Q: The target is a bacterial PIN domain-containing protein: MAFYLLDTGILIHIVRASALAVEIENKYSLSKPPNISLTSIISKAEILSFSVQRNWGDKNNEKLKDILRHIPIVDINYDKIIQKYAEIAAYSIGKHPTIKLPPGESASNLKDNDIWIASTASVLNAKLLTLDKDFLSLDKVFVDVVYIPQIPNK

The starting design is a 91-residue minibinder: MDKFAKKLLDAFNKRYSEMQESLTEMLENIDDLDVKKLLNELKEENEDEFDDFDEEEFNKLSKEEQIFEILYLRFMRNFKKDVQKLLAEDD

Structure prediction before any mutation:
């Protein structure tokens, strides 16, 4: 049994029922109890923006709404998550008082939305399922990252 | 497992067990069950989340599948509230 936090890229693949989404479901059983999938309000905002940018039709938008009815969407307006955001943000620019970046690194490539998503996963003690390798800088430090590489010829 | 993760897991298991018990009882009494009434009750409890619920796809499900869908959605909503409560608690 595991708690998974699904990031934006994972949700997009699930909406489109891509071959990668099928592989992920086969490997991690995201839709099968006792495994528990959640997502962030930030990822909801990002995929809604992606829908607008790509001019998604009714079919894709209805699939998205159905998916989001079947998993909890976790808001960010909780002190625990806000405080974790402050820690991870400070870490990502090398200014955390006690947790240092790896030697030779002065900053990470994480964007503000990524830090919110990681902070949510960290507080929930959920595995962050993501296509974005930029999260790997937080793996085993703040959150357990399950990175899914996208290989162009697969 | 840390203290928050254990509380979250306990909340999930409690809600999931409640859903399974309700499913068993409703399936045992399926002939007397009004699925449309149950769906309307769920919608009334969560009107904002169900504004454009696709009843055509729902109606294609068997009666057993309709009951499971309603109970699963109620379970997820209740678990979501538990998550919110745990996140709001002081340690």
């Amino acid at each position: 049994m595991a708690f998974y936090l699904l990031d934006t890229g994972i949700l997009i693949h699930i909406v489109r029922a891509s071959a990668l989404a099928v592989e992920i479901e086969n490997k991690y059983s995201l839709s099968k109890p006792p495994n528990i999938s959640l997502t962030s309000i930030i990822s909801k905002a990002e995929i809604l923006s992606f829908s607008v940018q790509r001019n998604w039709g009714d079919k894709n938008n209805e699939k998205l709404k159905d998916i989001l009815r079947h998993i909890p969407i976790v808001d960010i307006n909780y002190d625990k998550i806000i405080q974790k955001y402050a820690e991870i943000a400070a870490y990502s620019i090398g200014k955390h008082p006690t947790i240092k970046l790896p030697p030779g690194e002065s900053a990470s490539n994480l964007k503000d939305n990524d830090i919110w998503i990681a902070s949510t996963a960290s507080v929930l003690n959920a595995k962050l399922l993501t296509l974005d390798k930029d999260f790997l800088s937080l793996d085993k430090v703040f959150v357990d990252v399950v990175y899914i590489p996208q290989i162009p010829n697969k | 497992m840390d203290k928050f993760a254990k509380k979250l897991l306990d909340a999930f298991n409690k809600r999931y067990s409640e859903m399974q018990e309700s499913l068993t009882e409703m399936l045992e009494n399926i002939d007397d069950l009004d699925v449309k009434k149950l769906l309307n009750e769920l919608k009334e409890e969560n009107e904002d989340e169900f504004d454009d619920f696709d009843e055509e796809e729902f109606n294609k499900l068997s009666k057993e599948e309709q009951i499971f869908e309603i109970l699963y959605l109620r379970f997820m909503r209740n678990f979501k509230k538990d998550v919110q409560k745990l996140l709001a608690e002081d340690d």

How does it sit on the target?

A: The structures are computed, so every effect on binding is a prediction, not a measurement. The binder's first helix lays Phe4, Leu8 and Phe12 against target Leu124, Phe3 and Ile36. Its fourth helix runs along target His70, Pro72 and Tyr78, and a loop reaches target Lys65 and Arg69.

Q: What about a candidate changing binder Asp52 to Arg, Glu69 to Asp, Phe79 to Asn and Gln84 to Ile?

A: On the target, Asp52 forms a salt bridge with Lys65, Glu69 hydrogen-bonds to His70, Phe79 touches Ile36 and Pro72, and Gln84 meets Tyr78. The candidate ranks far lower, with no reliable pose. Reversing a paired charge and removing an aromatic ring could both hurt.

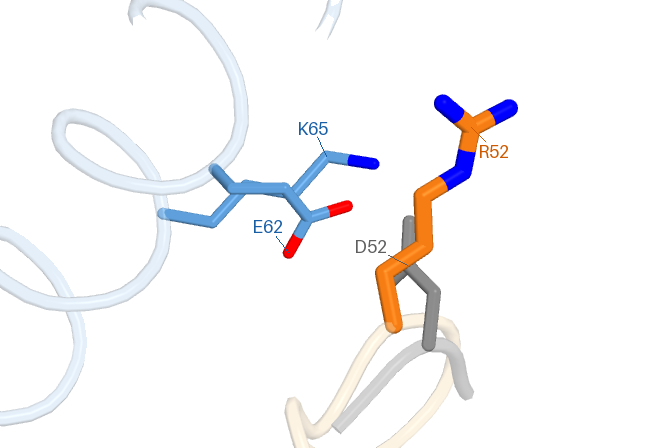
Asp52 to Arg, overlaid on the earlier pose near target Glu62 and Lys65, with the old side chain gray, the new orange and target residues blue. Here and below, any dashes link polar atoms that lie close in one sampled model; some don't hold up in repeat predictions, and the text doesn't count them.

Q: And Leu87 to Ala alone?

A: Leu87 rests against target Tyr78 and Ile81. The predicted loss is large, and the binder's placement becomes uncertain. Alanine is probably too short to fill this hydrophobic patch.

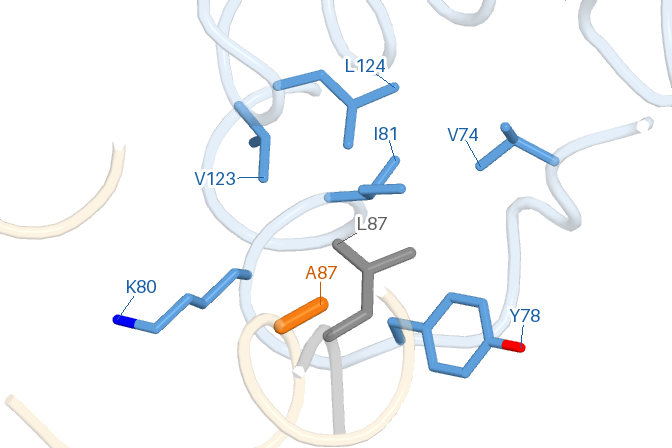
Leu87 to Ala, with target Tyr78, Ile81 and Leu124.

Q: What about Glu49 to Ile, Phe79 to Tyr, Glu89 to Asp and Asp90 to Glu?

A: Glu49 grazes target Arg69, and Phe79 covers target Ile36 and Pro72. Glu89 makes a backbone hydrogen bond with target Lys80, which Asp90 brushes. Predicted affinity decreases sharply, leaving no dependable pose. Burying tyrosine's hydroxyl may be costly, but that edit isn't isolated.

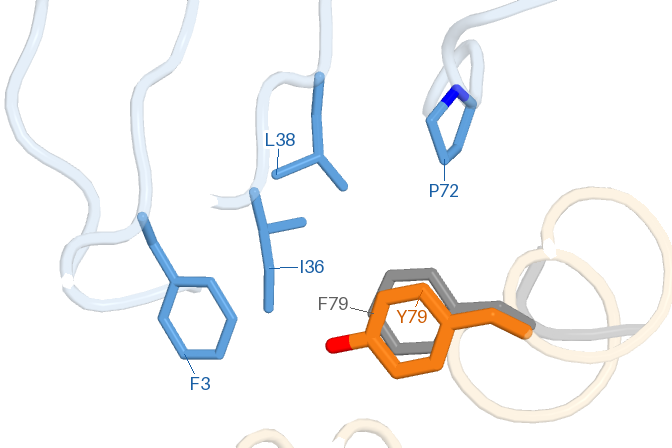
Phe79 to Tyr among target Phe3, Ile36, Leu38 and Pro72.

Q: Suppose we change Leu8 to Ile, Asp54 to Glu, Glu69 to Ala and Ala88 to Gln?

A: Leu8 touches target Phe3, Asp54 lies near the like-charged target Glu62, Glu69 bonds to target His70, and Ala88 meets target Tyr78. The calculation strongly disfavors this candidate and cannot place it reliably. Alanine's inability to keep the hydrogen bond is one possible cause.

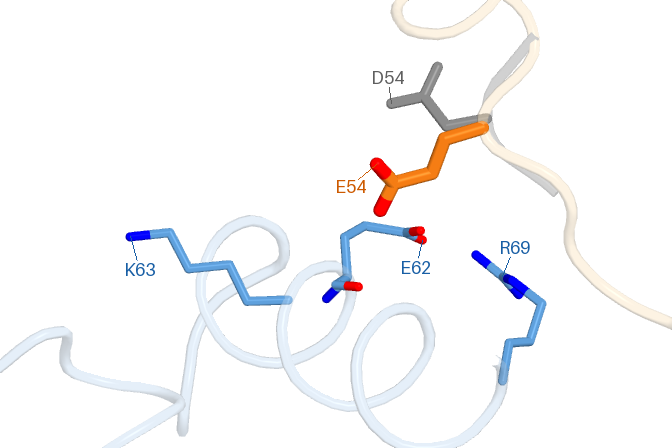
Asp54 to Glu, overlaid on the earlier pose near target Glu62, Lys63 and Arg69.

Q: How does Tyr16 to Met fare?

A: Tyr16 lies against target Pro33. Predicted affinity decreases. Methionine finds no lasting contact, although binder Asp2 gains a hydrogen bond to target Asn125. A flat aromatic face likely suits the proline ring better than a flexible chain.

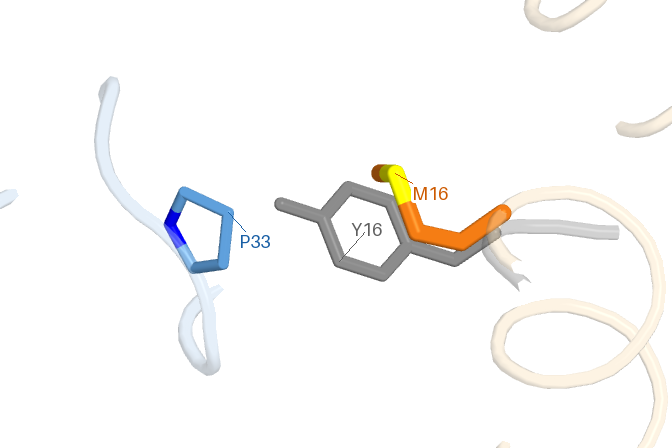
Tyr16 to Met beside target Pro33.

Q: What does Glu69 to Asp do by itself?

A: Glu69 bonds to target His70, close to the negative target Asp66. The ranking is about level, so the starting design remains the baseline. The shorter aspartate keeps the bond and avoids the like charge, while contacts gained and lost elsewhere may cancel out.

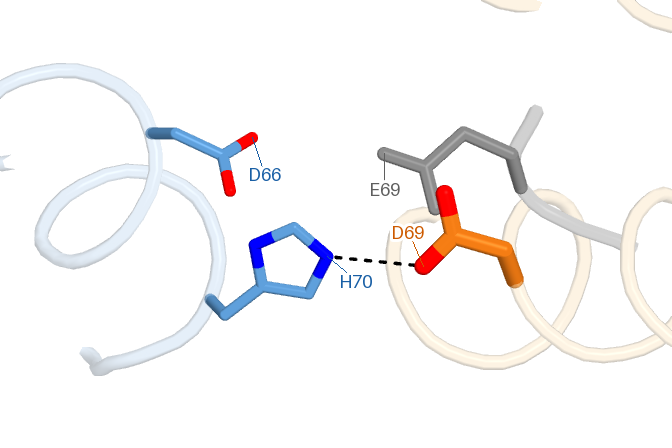
Glu69 to Asp, with target Asp66 and His70.

Q: And Glu69 to Leu?

A: This replaces the same partner of target His70, and brings a predicted loss. Leucine only skims the histidine, and binder Met76 loses its contact there too. The hydrogen bond seems worth more than relief from charge repulsion.

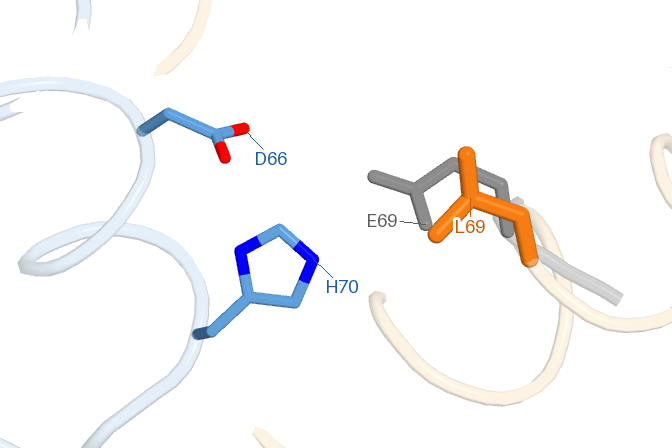
Glu69 to Leu, with target Asp66 and His70.

Q: What about Phe4 to Met, Glu49 to Lys, Leu73 to Ala and Asp91 to Ile?

A: Phe4 covers target Val123 and Leu124, Glu49 grazes target Arg69, Leu73 touches target Arg69 and His70, and Asp91 pairs with target Lys80. The candidate ranks lower. Met4 keeps only Leu124, Lys49 and Ala73 have no stable partners, and the salt bridges from binder Asp52 and position 91 disappear. The cost may be shared.

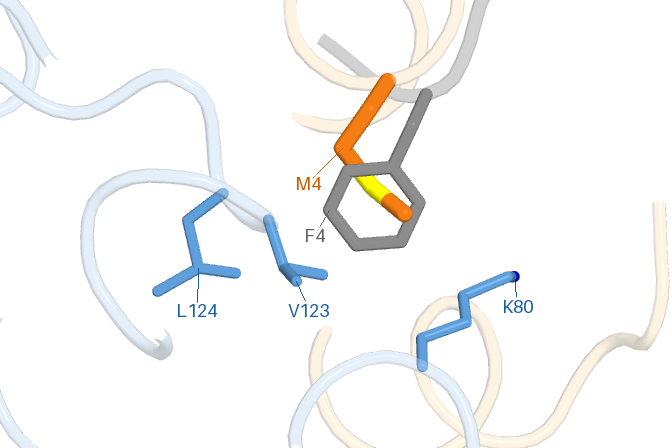
Phe4 to Met near target Lys80, Val123 and Leu124.

Q: And Phe4 to Leu, Phe53 to Val, Ala88 to Gln and Asp90 to Tyr?

A: The old residues meet, in order, the target's Val123 and Leu124 patch, Arg69, Tyr78 and, faintly, Lys80. There is a large predicted loss. Tyr90 settles against Lys80, but Leu4 keeps only Val123, Val53 disengages and Gln88 hardly reaches Tyr78. Binder Asp52 also loses its salt bridge. These losses probably outweigh the new contacts.

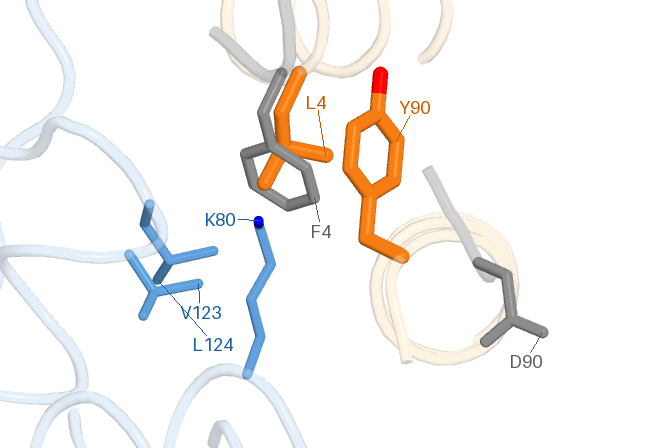
Phe4 to Leu and Asp90 to Tyr, with target Lys80, Val123 and Leu124.

Q: What about changing the binder's own Lys80 to Glu?

A: That lysine leans on target Pro72. Predicted affinity increases greatly, and this candidate becomes the baseline. Glu80 keeps the contact and hydrogen-bonds to the backbone of target Ile73, while binder Phe4, Leu8 and Phe12 gain packing. A carboxylate can accept a bond from a backbone NH, which lysine's amino group cannot, and that plausibly explains the gain.

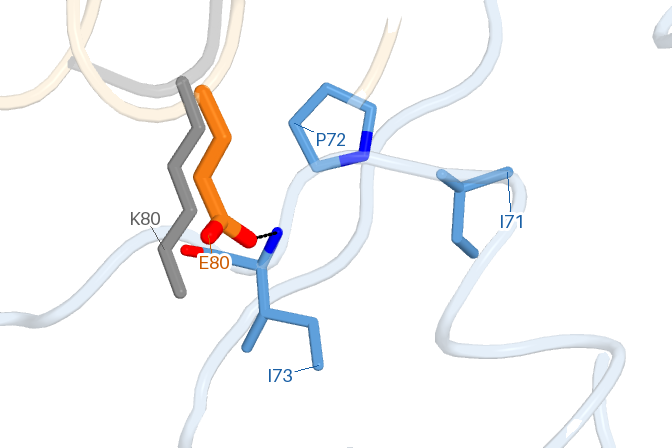
Binder Lys80 to Glu beside target Ile71, Pro72 and Ile73.

Q: How does Glu18 to Lys compare?

A: Glu18 has no regular partner on the target. Predicted affinity is essentially unchanged, and the edit is dropped. Lysine finds no partner either, so charge here seems to matter little.

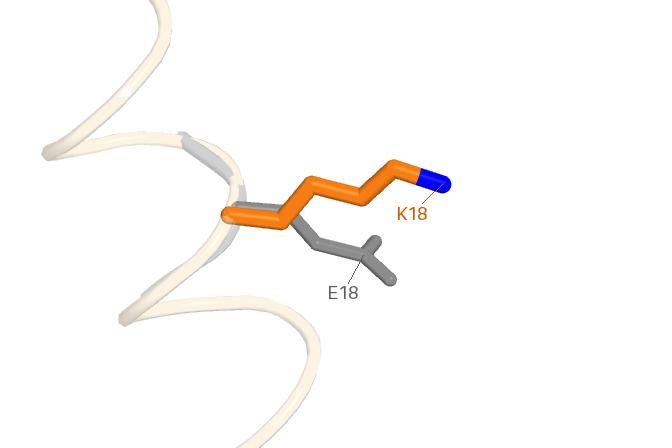
Glu18 to Lys, with no target residue near enough to draw.

Q: And Leu87 to Ile?

A: Leu87 sits on target Tyr78 and Ile81. The edit is disfavored by the calculation. Isoleucine keeps both and adds target Leu124, so its own contacts don't explain the result. Binder Phe4 and Phe12 lose some packing, perhaps because the different branching shifts the fit.

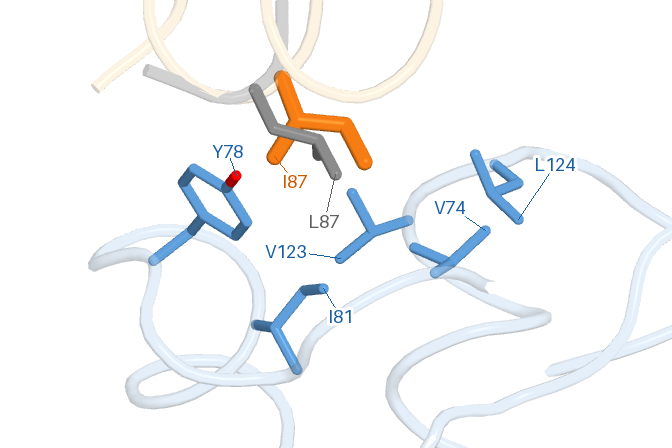
Leu87 to Ile among target Tyr78, Ile81 and Leu124.

Q: What happens with Phe12 to Trp?

A: Phe12 now touches target Met1, Phe3, Pro34 and Ile36. The candidate ranks about the same, and the baseline stays. Tryptophan keeps only Met1 and Ile36, suggesting that a bigger ring fits without adding anything useful.

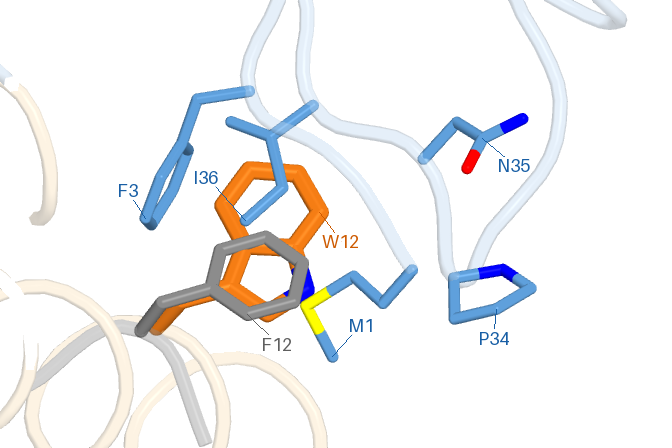
Phe12 to Trp, with target Met1, Phe3, Pro34 and Ile36.

Q: And Met76 to Ala?

A: Met76 spans target Ile36, His70 and Pro72. This is a predicted gain, and it is carried forward. Alanine touches only His70, but binder Phe75 now reaches target Ile36 and binder Val83 reaches target Val74. Removing bulk may let the helix seat better.

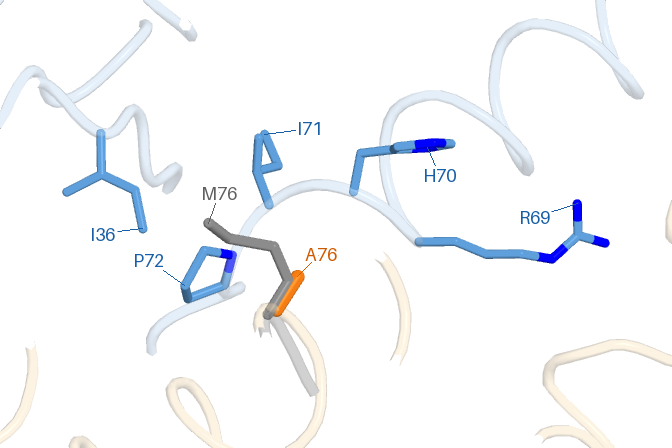
Met76 to Ala near target Ile36, His70 and Pro72.

Q: What about Ala5 to Val, Phe12 to Tyr, Val83 to Ile and Gln84 to His?

A: Ala5 meets target Asn125, Phe12 the patch around target Pro34, and Val83 target Val74, while Gln84 brushes target Ile73 and Tyr78. The candidate ranks higher and becomes the baseline.

Val5 keeps its contact, Tyr12 hydrogen-bonds to the backbone of target Pro34, and Ile83 adds target Pro72. His84 bonds to the backbone of target Ile73 and Asp75 and nestles against Val74 and Tyr78. These additions likely outweigh the links that binder Glu89 and Asp91 lose to target Lys80, though no single edit can take the credit.

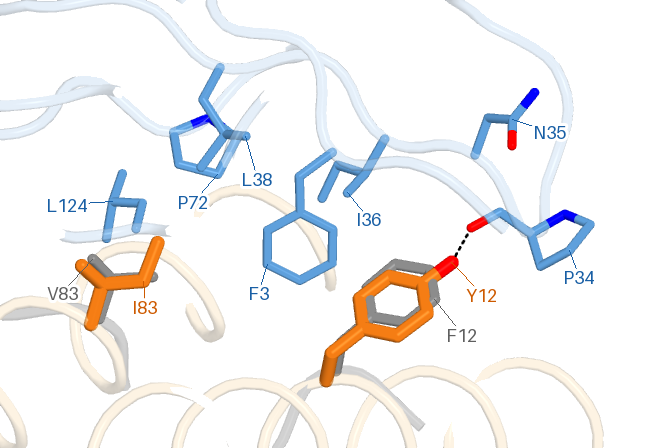
Phe12 to Tyr and Val83 to Ile, with target Phe3, Pro34, Ile36 and Pro72.

Q: How about Phe4 to Leu, Tyr72 to Glu, Ala76 to Val and Glu80 to Pro?

A: Phe4 touches target Lys80, Val123 and Leu124, Tyr72 and Ala76 meet target His70, and Glu80 bonds to target Ile73. Predicted affinity decreases steeply. Leu4 keeps only Lys80, Glu72 stays on His70, and Val76 adds target Ile71 and Pro72. Pro80 loses the backbone bond and may distort the helix, making it one plausible culprit.

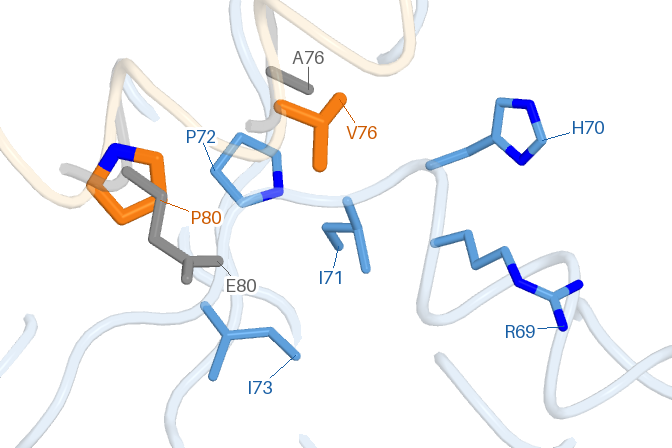
Ala76 to Val and Glu80 to Pro along target His70, Ile71, Pro72 and Ile73.

Q: And Glu69 to Asn?

A: Glu69 still touches and bonds to target His70, near target Asp66. The ranking hardly moves, so the baseline keeps glutamate. Neutral asparagine preserves the hydrogen bond. Taken with aspartate and leucine, this suggests that the bond matters more than the charge.

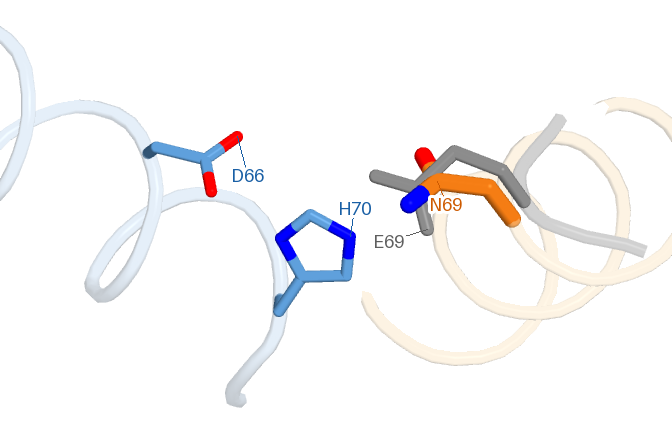
Glu69 to Asn, with target Asp66 and His70.

Q: What about Phe4 to Glu, Tyr16 to His, Leu73 to Arg and Phe79 to Arg?

A: Phe4 covers the patch around target Val123, Tyr16 meets target Pro33, Leu73 touches target Arg69 and His70, and Phe79 lies on target Phe3 and Ile36. The candidate ranks far lower, without a trustworthy pose. Placing charges on hydrophobic surfaces and arginine beside target Arg69 is probably costly.

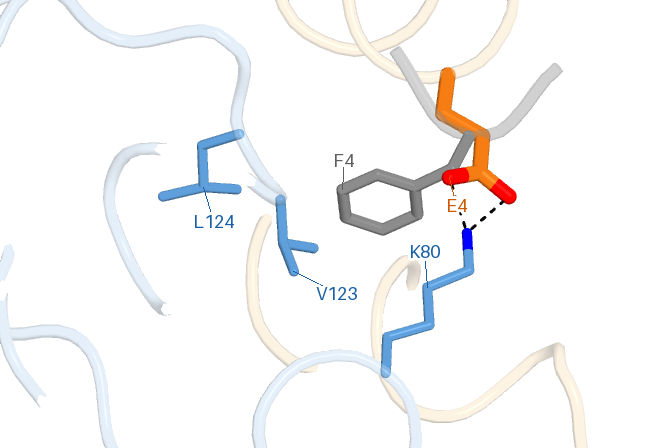
Phe4 to Glu near target Lys80, Val123 and Leu124.

Q: Which design ranks highest overall?

A: The one carrying Lys80 to Glu, Met76 to Ala, Ala5 to Val, Phe12 to Tyr, Val83 to Ile and Gln84 to His. It ranks far above the start, with a confidently modeled interface.

Its sequence is: MDKFVKKLLDAYNKRYSEMQESLTEMLENIDDLDVKKLLNELKEENEDEFDDFDEEEFNKLSKEEQIFEILYLRFARNFEKDIHKLLAEDD

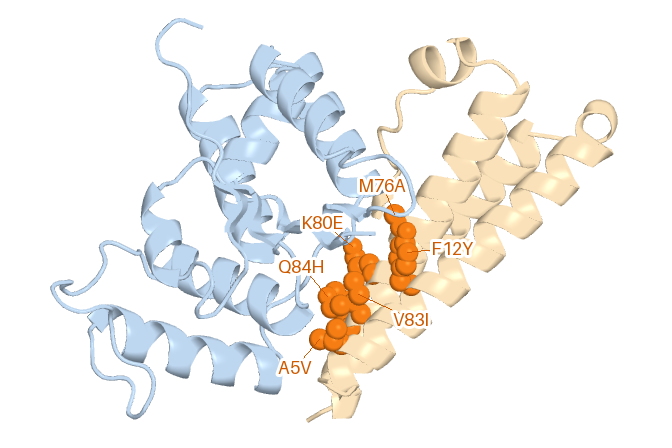
The whole final complex, with the target pale blue, the binder pale orange and side chains that differ from the start as orange spheres.

Q: So what does this target want from a binder?

A: The predictions favor side chains that hydrogen-bond to its exposed backbone. Glutamate at binder position 80 is the clearest case, while His84 and Tyr12 are favored as part of a group with Val5 and Ile83. They also favor a small residue at 76, leucine at 87, an aromatic ring at 12, tyrosine over methionine at 16, and a polar partner for target His70 at 69.

They disfavor shortening or rebranching binder Leu87 and making position 69 hydrophobic. On the weaker evidence of combined edits, they favor keeping binder Phe4, Leu73, Phe79 and the Asp52 salt bridge, and avoiding charges at those hydrophobic positions or proline within the fourth helix.